# Shaping an antibody Fv against a PqqD family protein

The target was a PqqD family protein from the Bacteroidota/Chlorobiota group.

Target sequence: MRIKKSVAVSENGFVFDSSTGDSFNLNSIGREIVELMKNGSEQSEITQKIVERYEVEPAIFEQNLMDFQSMLKQFNLMEE

Starting Fv, numbered sequentially along each chain: VH: QVQLVQSGAEVKKPGASVKVSCKASGYDITSYITNWVRQAPGQGLEWMGVIWPYFGVINYAQKVQGRVTMTADTSTSTAYMDLRSLRSDDTAVYYCARIDGYLGAYAMDVWGQGTTVTVSS VL: DIVMTQTPLSLSVTPGQPASISCKSSQSLDHPDLGTVLYWYLQKPGQPPQLLIYKASNRFSGVPDRFSGSGSGTDFTLKISRVEAEDVGIYYCMQGVTSQDTFGQGTKVEIK

A model of the two together, with the target as the first chain:
Amino acid sequence: MRIKKSVAVSENGFVFDSSTGDSFNLNSIGREIVELMKNGSEQSEITQKIVERYEVEPAIFEQNLMDFQSMLKQFNLMEE
Amino acid sequence: QVQLVQSGAEVKKPGASVKVSCKASGYDITSYITNWVRQAPGQGLEWMGVIWPYFGVINYAQKVQGRVTMTADTSTSTAYMDLRSLRSDDTAVYYCARIDGYLGAYAMDVWGQGTTVTVSS
Amino acid sequence: DIVMTQTPLSLSVTPGQPASISCKSSQSLDHPDLGTVLYWYLQKPGQPPQLLIYKASNRFSGVPDRFSGSGSGTDFTLKISRVEAEDVGIYYCMQGVTSQDTFGQGTKVEIK
């Protein structure tokens, strides 16, 4: 699953979709996830990179990641 | 029992600020989206914004952008909405509501009881 | 912003008779993977809103089967097959397709 090319993410975690004008904010972990998805990373790669950089419980992170991706899909930020 | 309990009624003057609290019990607010909705007397529902602590998702309604701050204290399971530079047309009942991801994003399945904020001279 | 328009704004219904509420969006609410991102809420007098219908047609837990939602694209309907006294209140449709949620202006349902 990949983020639409029209979606930009700032260093401060601001997300903007130029095709719709939608925007919202993210923390550093949320920003990194969107960047990885924008580049087409798979779930296992996302999990590996996040657990390397942050003190998160992998099983809890994976459950929240699924919910986060559902939200991005709901907001029409995903390709397809 | 999943429950949201909000702070009590507030009376404020124009130009002041108000901070409404929303305490969750029966679940961890870190992994859930908390929504804020207000309703002026005799008017419809107006969305104000959301916070999702786990990923730091914060999004405000354009009408209140620049005057509102939404925060969460995960150690006390409490969400907060701080509205600054109050005007008389901010007089409303303010609700917090939980969004359950299983019902699809933005399905508000649990609501707080509401907090009445009155802004008058 | 997606504009949500409800009609009628007010309904007076004889007990036991049907009621129908229309909600129209300025843009399609259909999502290829998630279905139709439209919600109905009821606010009874003196109470916070409560969820009735999610994703256009699914009844939330505990909602009586006399409530049904339908529609796709930009046109949606909430039907109450037999209105009861406890159904009095204001009904709101809401869209969640963008990061800026919007509600319809509400439809007040009263008993004659």

All structures and outcomes here were predicted by computation, and none was tested experimentally.

## CDR-H2 and the contacts around target F75

The first step was VH Y54W, and the modelled interface deteriorated sharply. The tyrosine had rested against target F61 and N64 while its backbone hydrogen-bonded to target N27. With tryptophan the Fv could not be placed reliably, suggesting that the broader ring did not fit.

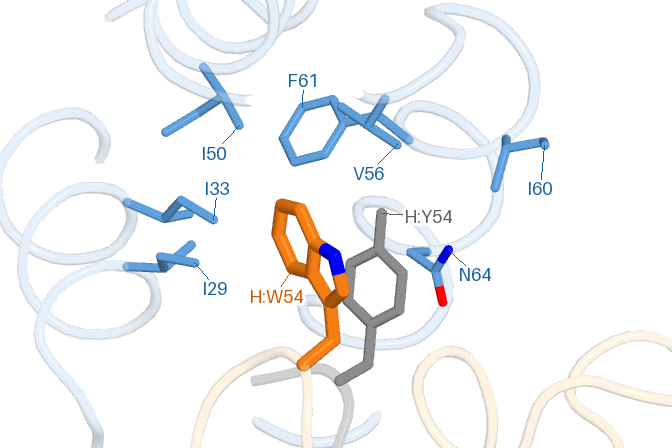
VH Y54W near target V56, F61 and N64, with the old side chain gray, the new one orange and target residues blue. Throughout, dashed lines are the polar contacts of just the one model drawn; the text counts only contacts that most of the models share.

Pairing VH I33M with VL S99Y left the modelled interface essentially unchanged. The methionine brushed target M71, where isoleucine had made no lasting contact. The tyrosine kept serine's contact with target F75 and added hydrogen bonds to target D22 and the S23 backbone. These extra contacts brought no net benefit, and neither swap was kept.

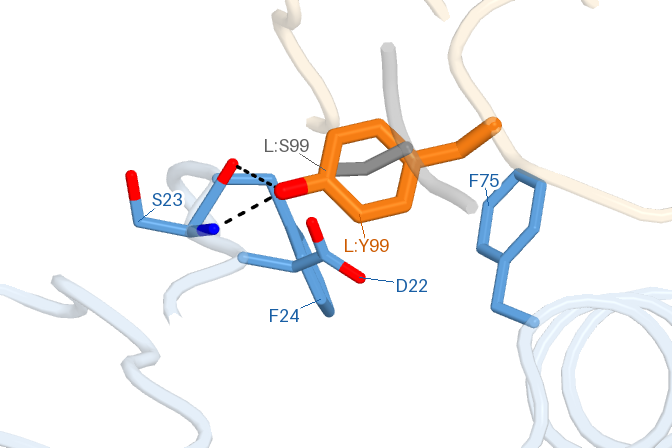
VL S99Y beside target D22, S23, F24 and F75.

Next came VH Y54H, under which the modelled interface deteriorated severely. No dependable pose emerged. Histidine is aromatic but shorter than tyrosine, so a ring alone was apparently insufficient beside target F61 and N64.

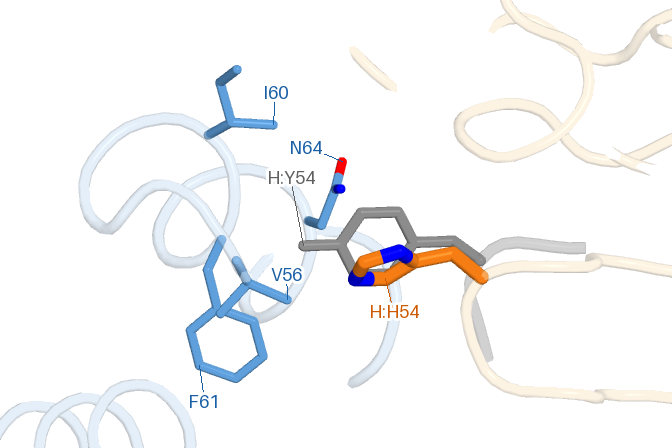
VH Y54H with target V56, I60, F61 and N64.

With VH Y54T, the modelled interface deteriorated greatly. Threonine preserved the backbone bond to target N27 but lost the packing on F61 and N64, probably for lack of reach. VH S31 also lost its hydrogen bond to target N64. New contacts from VH I33 to target M71 and VH V57 to target F75 did not compensate.

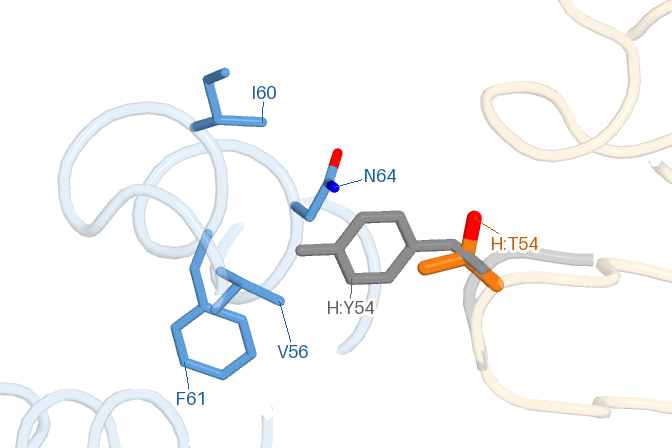
VH Y54T near target I60, F61 and N64.

The swap VH Y106P improved the modelled interface and gave a new lead. Tyrosine had leaned on target F75, whereas proline only grazed Q74, so the contacts did not explain the gain. Proline restricts the backbone and may have steadied CDR-H3 in a useful shape.

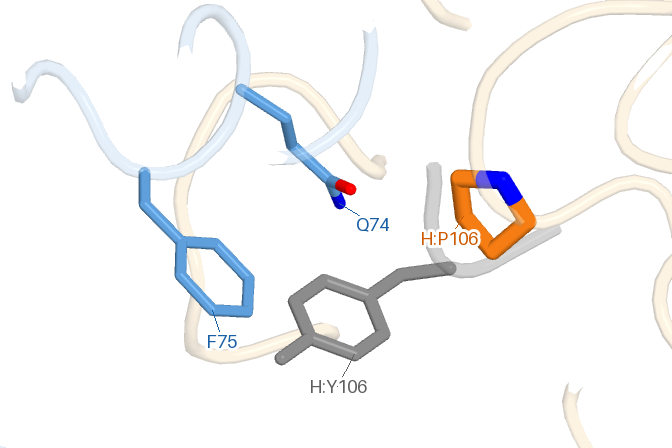
VH Y106P beside target Q74 and F75.

## CDR-H1 and the tip of CDR-H2

When VH S31Y and VH F55R were made together on the current lead, the modelled interface deteriorated sharply. The serine had only skimmed target I60 and N64, but the phenylalanine had nestled among target I29, G30, I33, N64 and F68. The variant had no reliable pose. Placing a charge in that largely nonpolar patch was a plausible cause, although neither swap was tested alone.

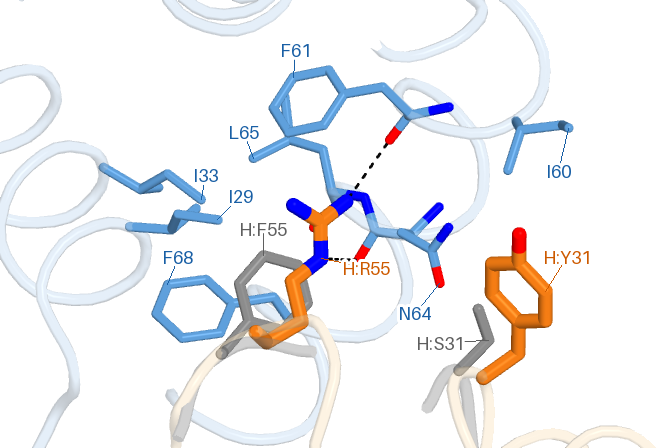
VH F55R and VH S31Y with target I29, I33, I60, N64 and F68.

VH S31T and VH I33P came next, and the modelled interface improved, so both were carried forward. Threonine touched target I60 and N64 as lightly as serine had. Proline settled against target M71, which isoleucine had not steadily engaged, and the VH P53 backbone gained a hydrogen bond to target N27. A compact nonpolar ring suits methionine, but the credit belonged to the pair.

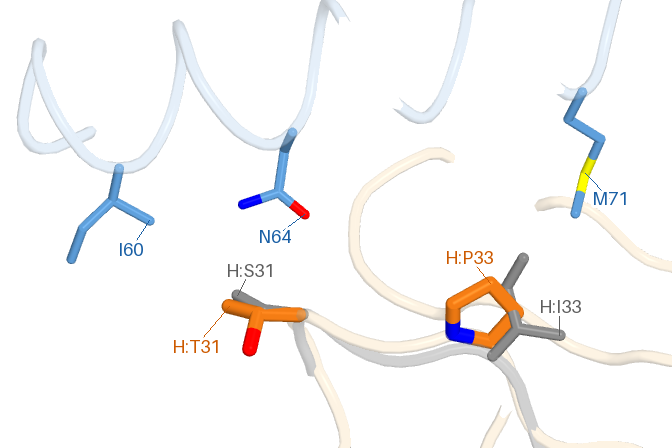
VH S31T and VH I33P with target I60, N64 and M71.

After VH F55D, the modelled interface deteriorated drastically. Phenylalanine had combined its packing with a backbone-to-backbone hydrogen bond to target N27, while aspartate yielded no trustworthy placement. A small carboxylate is costly to remove from water and probably could not replace a ring against target I29, I33 and F68.

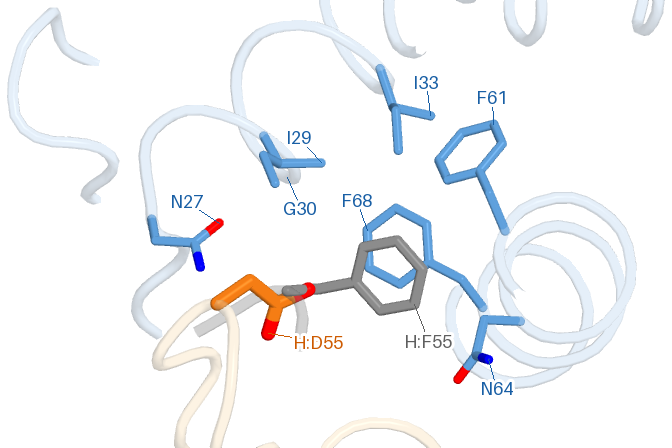
VH F55D, overlaid on the earlier design's pose, among target N27, I29, G30, I33 and F68.

The swap VH Y54R made little difference to the modelled interface and was not adopted. Arginine kept the backbone bond to target N27 and traded tyrosine's packing for a hydrogen bond to N64. The VH T31 backbone also bonded to target N64, and VH F55 picked up target F61. These gains may have offset the loss of the ring.

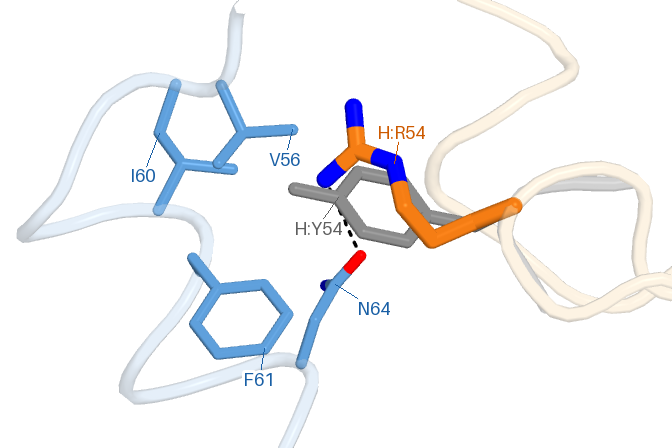
VH Y54R alongside target V56, I60, F61 and N64.

## The CDR-H2 turn beside target L26 and N27

The next step, VH V57I, made the modelled interface deteriorate markedly. Valine had touched target F68 and M71, and isoleucine reached L26 and F75 as well. The contacts alone did not account for the result, though the extra carbon may have crowded a snug site.

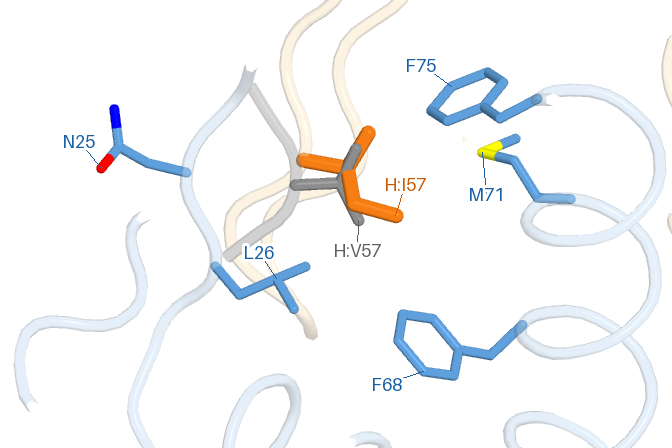
VH V57I among target L26, F68, M71 and F75.

VH Y54F was combined with VL S99P, and the modelled interface deteriorated substantially. Without the hydroxyl, VH F54 retained target N27 and F61 but exchanged N64 for I29 and V56, while VH F55 lost target I29. The VL proline added target Q74 to serine's contact with F75. Either the rearranged aromatic packing or a stiffer CDR-L3 could have been responsible.

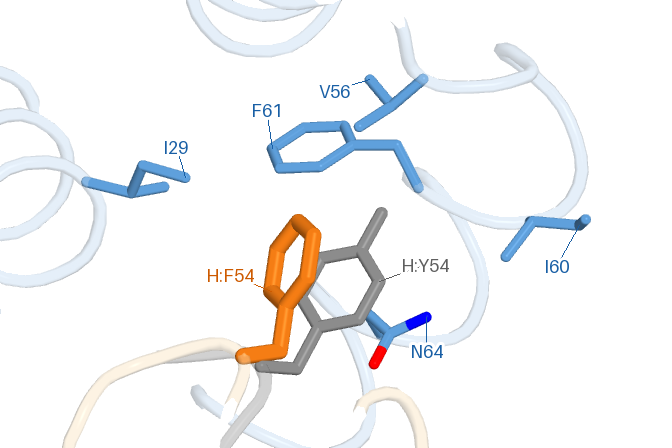
VH Y54F near target I29, V56, F61 and N64.

With VH G56A, the modelled interface deteriorated steeply. Glycine had lain lightly against target N25, L26 and N27. Alanine pressed on target N27, while VH P53 lost its backbone bond to that residue and VH F55 lost target G30. Even a methyl group seemed enough to unseat the turn.

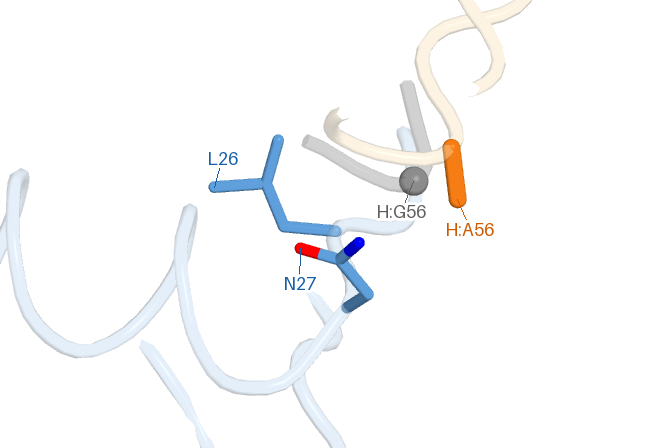
VH G56A beside target L26 and N27.

VH G56M followed, and the modelled interface deteriorated heavily. Glycine's close approach gave way to an uncertain pose. Methionine is flexible, but there was presumably no room for it against the target loop.

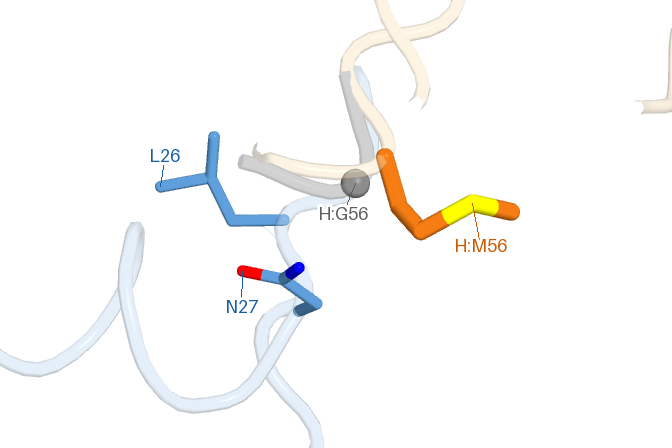
VH G56M next to target L26 and N27.

Under VH G56Q, the modelled interface also deteriorated greatly, with no credible placement of the Fv. A polar side chain thus failed like the nonpolar ones, pointing to a need for glycine's small size or its unusual backbone freedom.

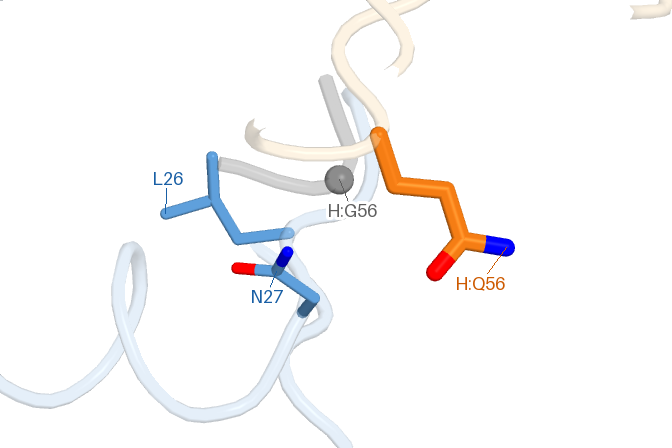
VH G56Q with target L26 and N27.

## The loops facing the target helix from N64 to Q74

The swap VH G101Y improved the modelled interface and joined the current lead. Glycine had scarcely reached target D67, whereas tyrosine lay against both D67 and S70. The ring probably covered open helix surface, enough to outweigh a newly close approach between the negative charges of VH D100 and target D67.

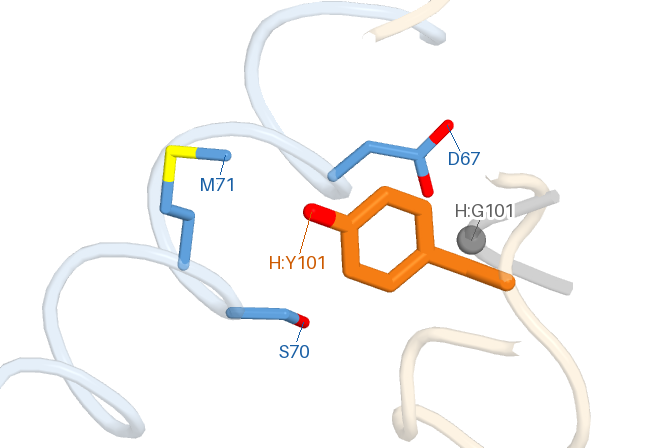
VH G101Y near target D67, S70 and M71.

VH Y54R was tried again on this lead, and the modelled interface held about level. Arginine again kept the backbone bond to target N27 and replaced ring packing with a hydrogen bond to N64, now also touching target V56. The VH T31 backbone bonded to target N64, while VH F55 and V57 gained target F61 and F75, respectively. Tyrosine stayed in the lead.

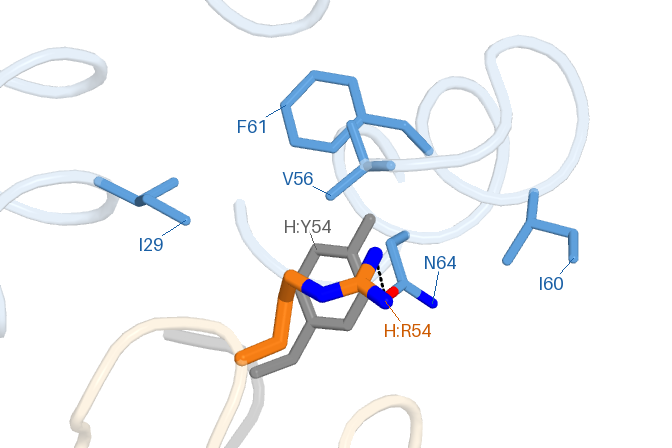
VH Y54R among target I29, V56, F61 and N64.

When VH Y101H accompanied VL L34E, the modelled interface deteriorated severely. Histidine held target D67 but lost S70. Glutamate kept leucine's contacts with target S70, K73 and Q74 and added a hydrogen bond to S70, while VL H31 gained target Q74. Farther away, VH P33, V57 and N59 lost target M71, F68 and F75, respectively. Together the swaps may have eased the Fv off that hydrophobic surface.

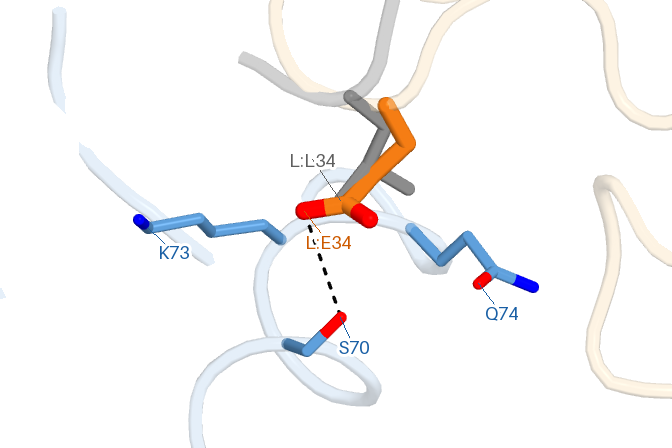
VL L34E beside target S70, K73 and Q74.

VH P53N was paired with VH Y101A, and the modelled interface deteriorated sharply. Asparagine only grazed target N27, where proline had made a backbone hydrogen bond. Alanine kept target D67, but both it and VL L34 lost target S70. VH D100 moved clear of target D67, VH V57 gained target F75, and the VL V97 backbone bonded to target N76. A looser CDR-H2, the missing ring or both may have outweighed those changes.

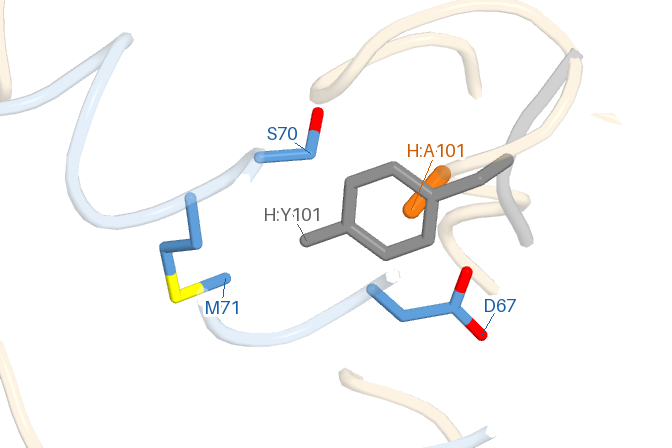
VH Y101A with target D67, S70 and M71.

## The interface as a whole

The best design carried VH S31T, I33P, G101Y and Y106P, with VL unchanged. Its modelled interface was greatly improved over the start and was predicted with confidence.

Final Fv: VH: QVQLVQSGAEVKKPGASVKVSCKASGYDITTYPTNWVRQAPGQGLEWMGVIWPYFGVINYAQKVQGRVTMTADTSTSTAYMDLRSLRSDDTAVYYCARIDYYLGAPAMDVWGQGTTVTVSS VL: DIVMTQTPLSLSVTPGQPASISCKSSQSLDHPDLGTVLYWYLQKPGQPPQLLIYKASNRFSGVPDRFSGSGSGTDFTLKISRVEAEDVGIYYCMQGVTSQDTFGQGTKVEIK

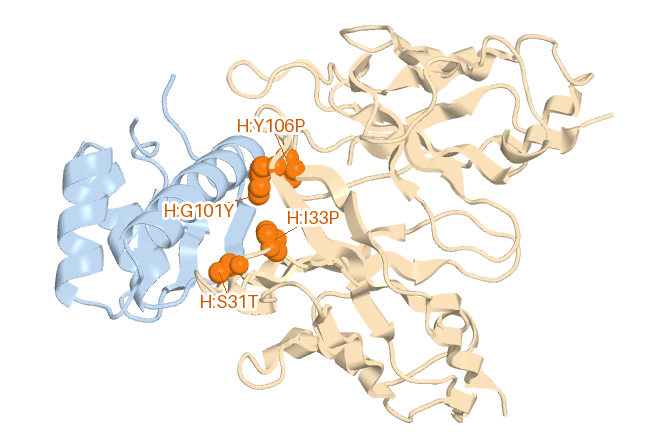
The final complex, with the target pale blue, the binder pale orange and side chains that differ from the start as orange spheres.

The predictions favored a closely fitted CDR-H2. Its backbone hydrogen-bonded to target N25 through VH I58 and to target N27 through VH P53, Y54 and F55. Aromatic VH W52 and F55 and compact VH V57 covered the nonpolar surface around target I29, I33, F68 and M71. VH position 56 appeared to need glycine, and position 54 a long side chain with a polar tip, either tyrosine or arginine.

Around that core, they favored VH T31 and P33 as a pair, proline at VH 106, and tyrosine at VH 101 against target D67 and S70. VL H31, D33 and L34 met target K73, while the CDR-L3 backbone bonded to target Q74.

The predictions argued against charge at VH 55, any side chain at VH 56, isoleucine at VH 57, and short or very broad residues at VH 54. Extra contacts alone were a poor guide, and the favored designs were those that refined the surrounding loops while leaving the CDR-H2 fit intact.